# Mutating a minibinder against glutathione S-transferase

The target is glutathione S-transferase from Gammaproteobacteria.

Target sequence: MTMPILYSLRQCPYAMRSRLGILHAQQTVVLRDIDMKNKPEEMLSISPKGTVPVLQLSDGKVIDESLDVMIWALTQSDPNNLFYSHDKQKLPQMLELIHRSDHEFVDALQKYRAASRYHDSNKEECRERCCEWLMEIEHVLTQHTYIMGEKVSLVDYAILPFIRQFSRVDKKWYAQAPLPYLRAWLVNHYNDPTFSKAMFTYPKWHKDADDIIFGDF

Starting minibinder: DVRIDNIYKEMKELKKEMKKLLKEAEKSGKSKKKLKRMQRAYDEFERLYEKLEKLYKKFKKSGDNDPKLQDEIEELRDEMEDIYEDFMFI

Predicted structure:
């Protein structure tokens, strides 16, 4: 019986999202951490987009959208109830918020990252666009520990990689930003041993390399 | 330290690849805006690579035994990889 194969890239926030989903679902996959310089032909043949993550299931089915990888994993096993299965309104709310994050916050974030990286004069304006979006999350976090309630959920892990990117654009400013609950939320995730497992550095995969088993800890 | 040595080697190779791709993009007629973004990403990567080179030399002088330098090198690698990924999607 073949294991699913995950093509991943350690620093890619979409690939991080998939690794987090797999770990919290207690699933095991063969991990192929790709070399951006030499993208595997094996990956490109099953996912012409050429982006990570790409998950190939044991029956050959391909899932190449990061949220779909998370959902697949948690459908196999959800030991911490990240789907909030006891409240059927919660999962649709999570999916809507993830959608807004992916299409609104991530776009603003990429502009802020670019402005900072390239020393553009509009850096602070771009940062403000991110903050405006994040104030919704900050407000929610004043009411409970995680975005949907007192327990962590799918949406927390789906946005975590992008909040991490935001926090790293200007660390000095972020430490003093008017987002204290978001800062505490991020620290809580950094202290979770599962986050360290998601960020572990593996050798870049090449054809004929020995399999790296991810998720069997 | 093999891991730190590999980081230095890998970032050198990424720098070379980015320079090659920028040169190819100039010849292929990419838009002026895209070429400017690619050039700026490459310039920042090169700036960080120079910093990495200095930290790496200090780390080797320490006998591969300076945890603060190791942390700085790994953080620099993370930032450089982020730039590389952004460059690839221009």

All structures and binding outcomes described here were computed, and none was measured in an assay.

## Ala41 to Ser and Glu81 to Ile

The first candidate combined Ala41 to Ser with Glu81 to Ile, and its predicted affinity was lower than that of the starting design. In the binder's helix 2, Ala41 had grazed target Tyr118, while Glu81 in helix 3 had rested against target Gln11. The candidate could not be placed reliably on the target, leaving its contacts unknown. The starting design remained the template, the best design so far and the basis for further mutations.

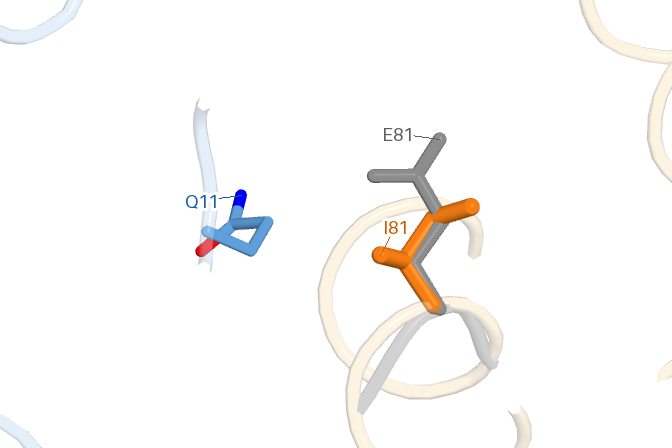
Glu81 to Ile near target Gln11, laid onto the template's pose, with the old side chain gray, the new one orange and target residues blue. Here and below, any dashes link polar atoms that lie close in one sampled model; a bond that most other predictions lack is treated as absent in the text.

## Glu17 to Asp, Arg37 to Glu and Glu75 to Leu

Mutating Glu17 to Asp, Arg37 to Glu and Glu75 to Leu left predicted binding about the same. Asp17 in helix 1 still lay against target Lys37, and Glu37 in helix 2 lost a faint contact with target Tyr118. Leu75 in helix 3 gave up a salt bridge to target Lys171, but binder Asp78 gained one to target Arg168, which may have compensated. The template was retained.

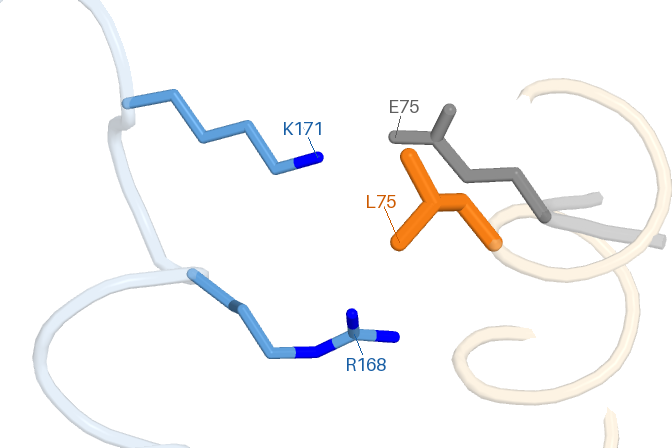
Glu75 to Leu beside target Arg168 and Lys171.

## Glu13 to Asp, Glu81 to Tyr and Glu85 to Gln

Predicted affinity was essentially unchanged by Glu13 to Asp, Glu81 to Tyr and Glu85 to Gln. The shorter Asp13 in helix 1 lost the salt bridge to target Lys37. In helix 3, Tyr81 kept the contact with target Gln11 and also reached Met36, while Gln85 remained only loosely engaged. Gains and losses may have cancelled, and none of the mutations was kept.

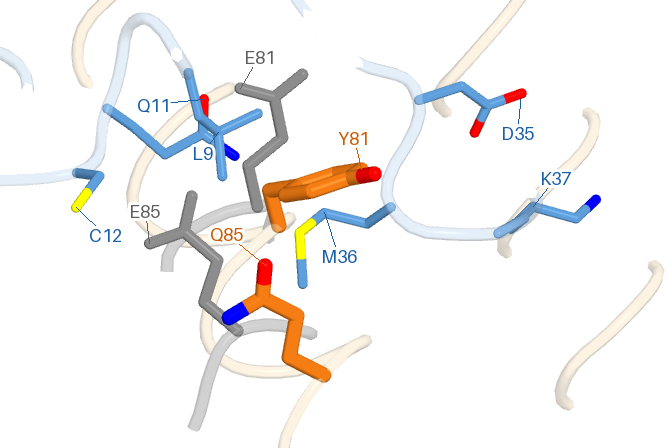
Glu81 to Tyr and Glu85 to Gln near target Leu9, Gln11 and Met36.

## Glu13 to Tyr and Glu81 to Lys

With Glu13 to Tyr and Glu81 to Lys, predicted binding was weaker. No dependable binding mode emerged, and the pair was discarded. Tyrosine could not reproduce the salt bridge to target Lys37, and Lys81 would have brought positive charge close to target Arg10. Either might have contributed.

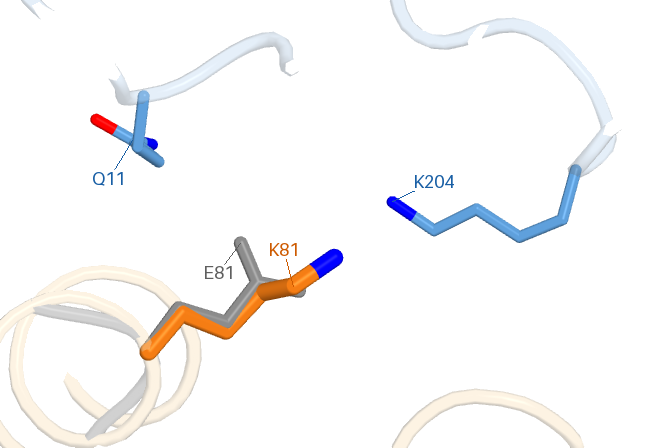
Glu81 to Lys, laid onto the template's pose, with target Gln11 and Lys204.

## Ala41 to Met, Glu75 to Arg and Glu85 to Val

The modelled interface deteriorated with Ala41 to Met, Glu75 to Arg and Glu85 to Val, so the template stayed. The binder's placement became uncertain. Arg75 put a positive charge where glutamate had paired with target Lys171, and repulsion could explain why this candidate fared worse than the one containing neutral Leu75. The other two mutations could also have been responsible.

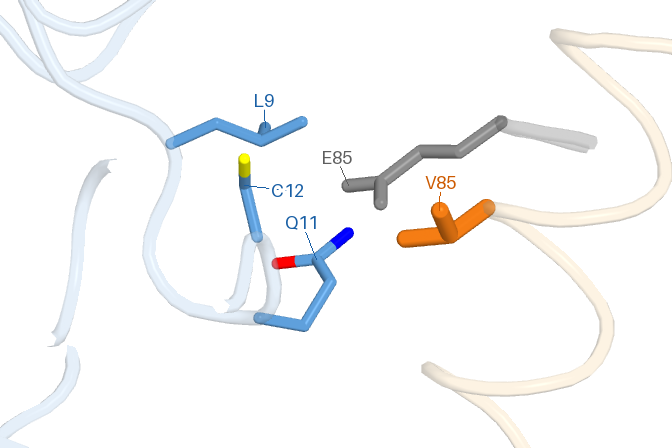
Glu85 to Val near target Leu9, Gln11 and Cys12.

## Ala41 to Ser

On its own, Ala41 to Ser made no appreciable difference to predicted affinity and was not adopted. Serine sat more closely against target Tyr118 than alanine had. Its harmlessness here suggested that the first candidate had suffered from Glu81 to Ile, alone or in combination.

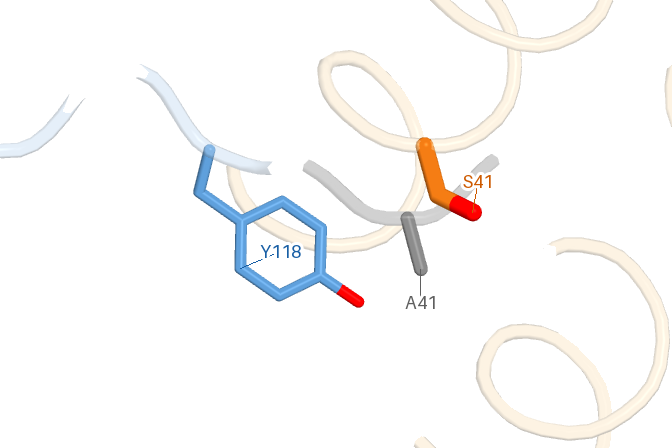
Ala41 to Ser beside target Tyr118.

## Arg40 to Leu, Ala41 to Ile and Asp82 to Thr

Together, Arg40 to Leu, Ala41 to Ile and Asp82 to Thr were expected to reduce affinity, and they were dropped. Arg40 in helix 2 had lain against target Tyr118 and paired with Asp120, while Asp82 in helix 3 had paired with target Arg113. The mutations removed both charges and added bulk at position 41. Without a trustworthy model of the complex, these effects could not be separated.

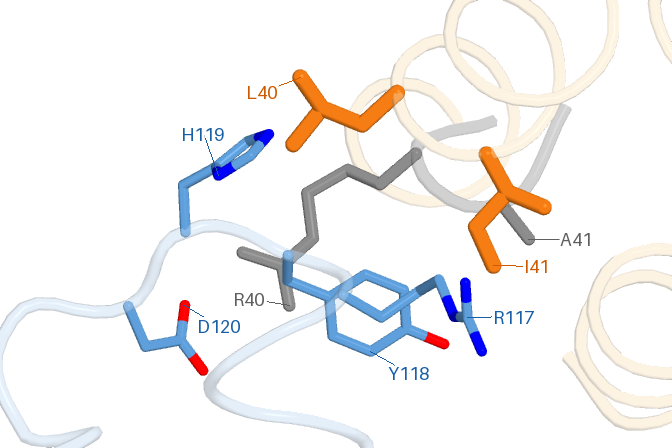
Arg40 to Leu and Ala41 to Ile facing target Arg117, Tyr118, His119 and Asp120.

## Glu13 to Asp, Glu44 to Lys and Asp86 to Ala

Predicted affinity decreased for the candidate carrying Glu13 to Asp, Glu44 to Lys and Asp86 to Ala. Its position on the target was unresolved, and it was set aside. Asp13 had been tolerated in an earlier combination, making the other mutations likelier causes. Ala86 in helix 3 could not make aspartate's salt bridges to target Arg113 and Arg117, and Lys44 in helix 2 reversed a charge near that same Arg117.

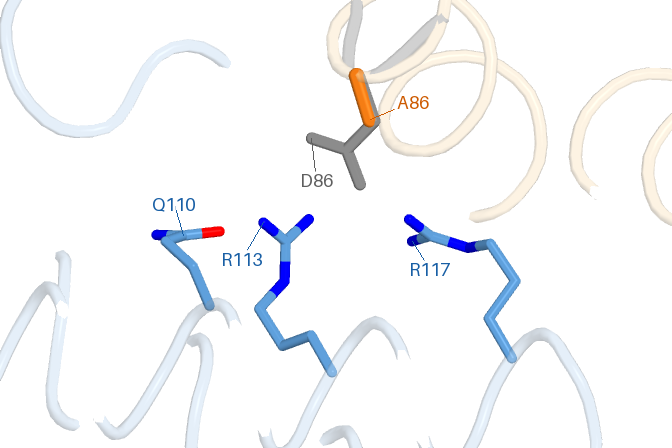
Asp86 to Ala, laid onto the template's pose, with target Gln110, Arg113 and Arg117.

## Glu44 to Met

Glu44 to Met alone gave weaker predicted binding and was not kept. Glutamate had only brushed target Arg117 and His119, yet the binder had no well-defined placement without it. Both candidates that removed this acid fared worse, suggesting that negative charge near target Arg117 mattered more than the light contact implied.

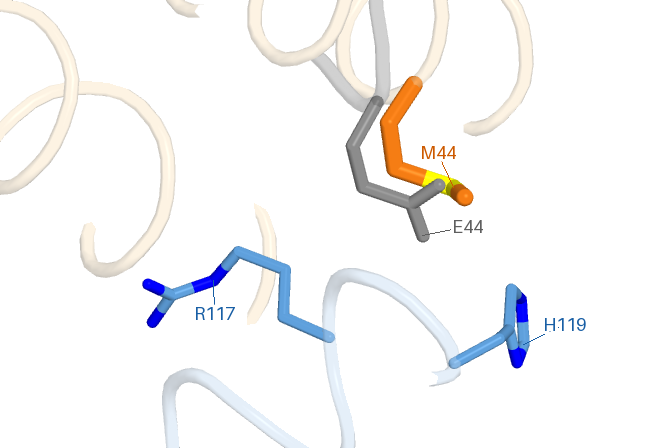
Glu44 to Met near target Arg117 and His119.

## Arg40 to Ile and Asp64 to Gly

Predicted affinity was much higher with Arg40 to Ile and Asp64 to Gly, and this candidate became the template. Ile40 kept a contact with target Tyr118, offering a compact hydrophobic surface suited to an aromatic ring. Binder Arg37 took over the salt bridge to target Asp120, and binder Ile90 also settled against Tyr118.

Position 64, in a binder loop, made no lasting target contact before or after, although glycine might have eased the turn. Neither mutation was tested alone, and similarly hydrophobic Leu40 had appeared in a poorer candidate, so the gain could be credited only to the pair.

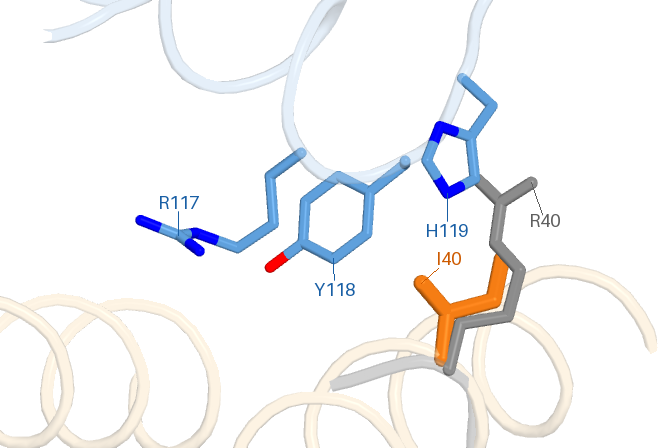
Arg40 to Ile near target Arg117, Tyr118 and His119, with the old binder laid onto the new pose.

## Ile83 to Asp

After Ile83 to Asp, the modelled interface deteriorated sharply, and the template was left as it was. Ile83 in helix 3 had pressed against target Arg117. Aspartate formed a salt bridge with that arginine, while binder Glu79 lost its bridge to target Lys171. The new ion pair probably could not replace the hydrophobic contact. Aspartate is also costly to shield from water and may have destabilized an already acidic helix.

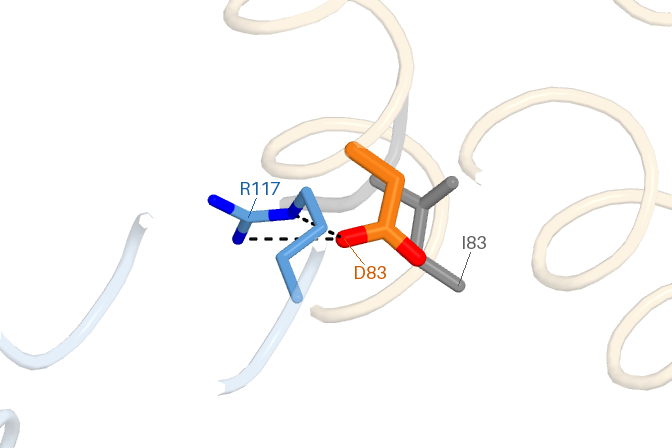
Ile83 to Asp beside target Arg117.

## Glu85 to Phe

Replacing Glu85 with Phe increased predicted affinity, and the mutation was carried forward. Glutamate had just skimmed target Met36, whereas the phenyl ring nestled against target Leu9, Cys12 and Met36. Binder Met88 and Phe89 also closed in on Met36. This largely nonpolar patch apparently suited a large hydrophobic side chain better than a carboxylate.

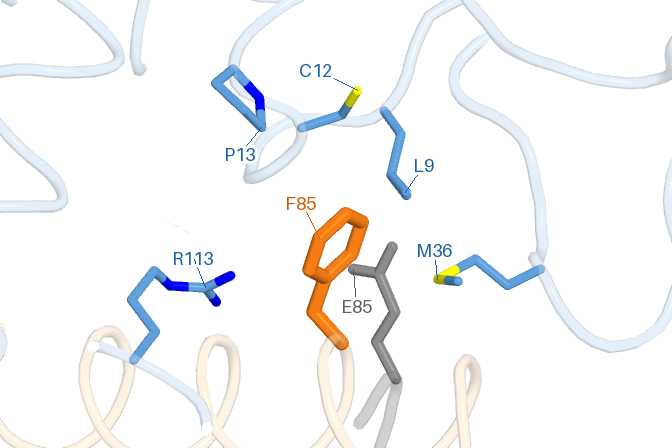
Glu85 to Phe among target Leu9, Cys12, Pro13, Met36 and Arg113.

## Glu10 to Gln

Glu10 to Gln left predicted affinity about level with the template's. This helix 1 position exchanged a marginal contact with target Lys204 for equally light ones with Thr201, Tyr202 and Pro203. A few contacts appeared elsewhere without evident benefit, and the candidate was not adopted.

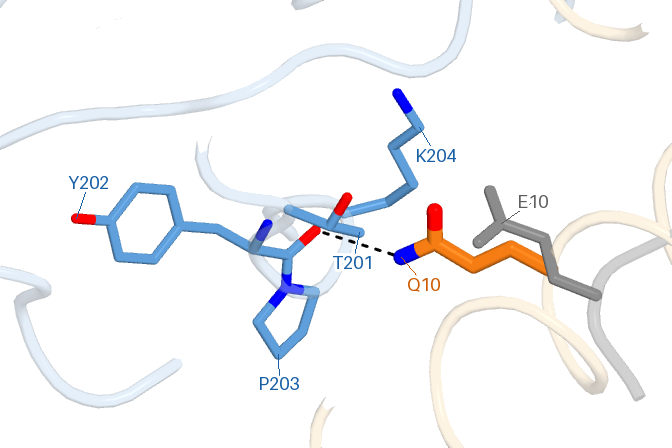
Glu10 to Gln beside the target loop from Thr201 to Lys204.

## Asn6 to Leu, Glu10 to Gln and Lys19 to Glu

Combining Asn6 to Leu, Glu10 to Gln and Lys19 to Glu, all in helix 1, made predicted binding stronger. All three entered the template. Asn6 had made no stable target contact, but Leu6 lay against target Thr201, Tyr202 and Pro203, and Gln10 now hydrogen-bonded to the Tyr202 backbone. Position 19 stayed clear of the target.

Since Gln10 alone had changed little, leucine may have anchored the loop so that the hydrogen bond could form. An indirect contribution from Glu19 could not be excluded.

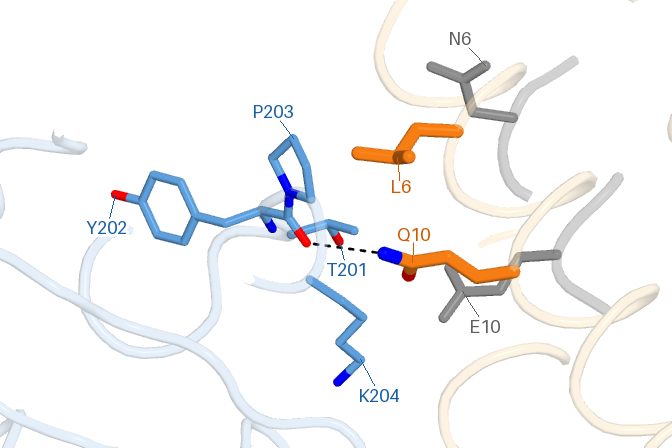
Asn6 to Leu and Glu10 to Gln along target Thr201, Tyr202, Pro203 and Lys204.

## Phe85 to Met

Predicted binding held roughly steady with Phe85 to Met. Methionine kept the contacts with target Gln11 and Met36 but lost those with Leu9, Cys12 and Pro13. A long hydrophobic side chain reaching Met36 seemed sufficient, without a need for aromaticity. Phe85 stayed in the template.

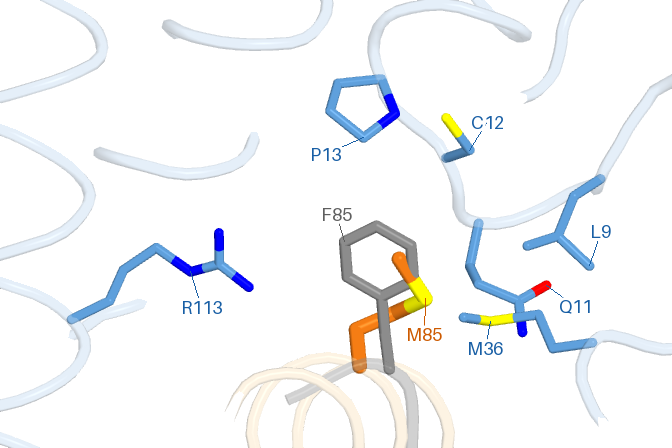
Phe85 to Met near target Leu9, Gln11, Cys12, Pro13 and Met36.

## Glu17 to Asp

Shortening Glu17 to Asp had little effect on predicted affinity, and glutamate was retained. Aspartate stayed against target Lys37 and added a salt bridge to it, but also approached target Asp35. Binder Lys20 came close to Lys37 as well, so like-charge repulsion may have offset the new attraction.

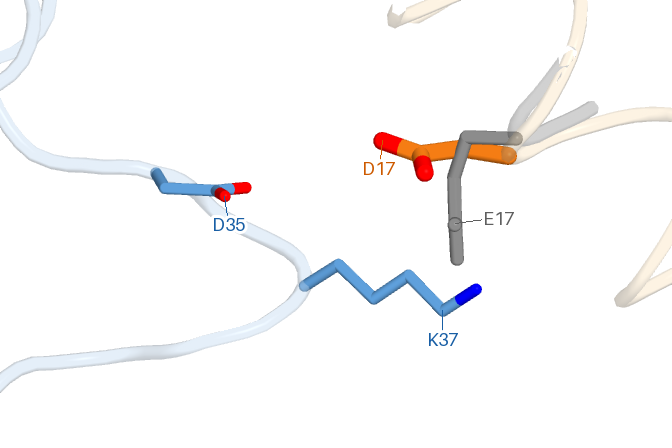
Glu17 to Asp beside target Asp35 and Lys37.

## Lys15 to Leu

The modelled interface was no better or worse for Lys15 to Leu, and the template stood. Neither side chain at this helix 1 position engaged the target consistently, so the added hydrophobic surface probably had nothing there to bind.

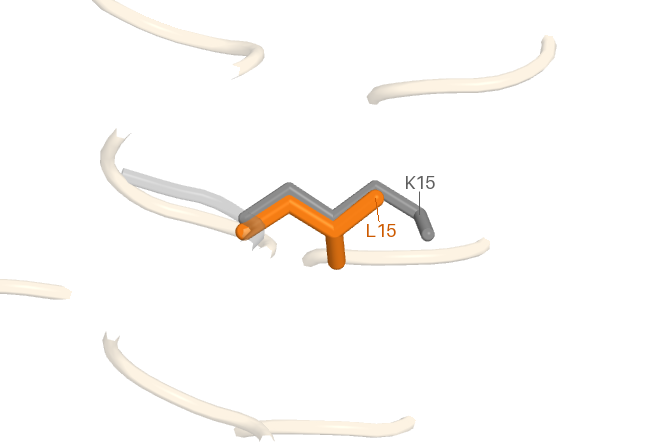
Lys15 to Leu, with no target residue close enough to be drawn.

## The best design

The best design carried Asn6 to Leu, Glu10 to Gln, Lys19 to Glu, Arg40 to Ile, Asp64 to Gly and Glu85 to Phe. Its predicted affinity was much higher than the starting design's, and its interface was modelled with confidence.

Final minibinder: DVRIDLIYKQMKELKKEMEKLLKEAEKSGKSKKKLKRMQIAYDEFERLYEKLEKLYKKFKKSGGNDPKLQDEIEELRDEMEDIYFDFMFI

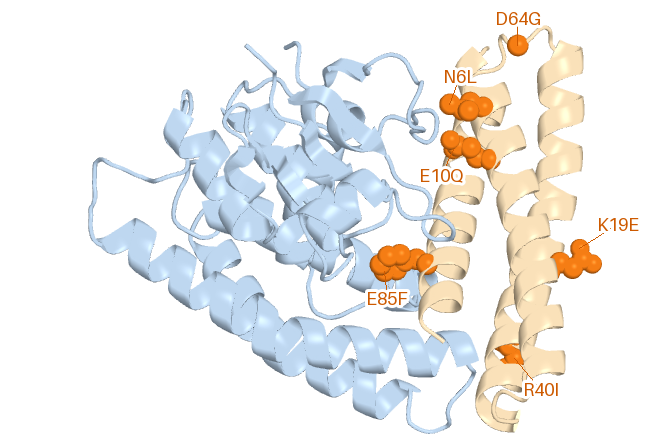
The final complex, with the target pale blue, the binder pale orange and side chains that differ from the start as orange spheres.

## What this target wants from a binder

The predictions favored hydrophobic side chains at several anchor points. Binder Phe85, or methionine in its place, covered target Met36 alongside binder Tyr84, Met88 and Phe89. Binder Ile83 lay against target Arg117, and binder Ile40 and Ile90 met target Tyr118. Binder Leu6 and Ile7 engaged the target's 201–203 loop, where binder Gln10 supplied a hydrogen bond.

Around these anchors, the predictions favored acids facing the target's many positive charges. Binder Glu44 and Asp86 paired with target Arg117, with Asp86 also reaching Arg113. Binder Glu75, Asp78, Glu81 and Asp82 between them engaged target Arg10, Arg164, Arg168 and Lys171. Binder Arg37 provided the opposite pairing, with target Asp120.

The models argued most clearly against replacing binder Ile83 with an acid or removing the acid at position 44. Positive charge at binder positions 75 and 81, isoleucine at 81, bulky residues at 41 and alanine at 86 also looked risky, although each was tested only in combination. A new salt bridge did not by itself raise predicted affinity, whereas every improved candidate had gained hydrophobic contact with the target.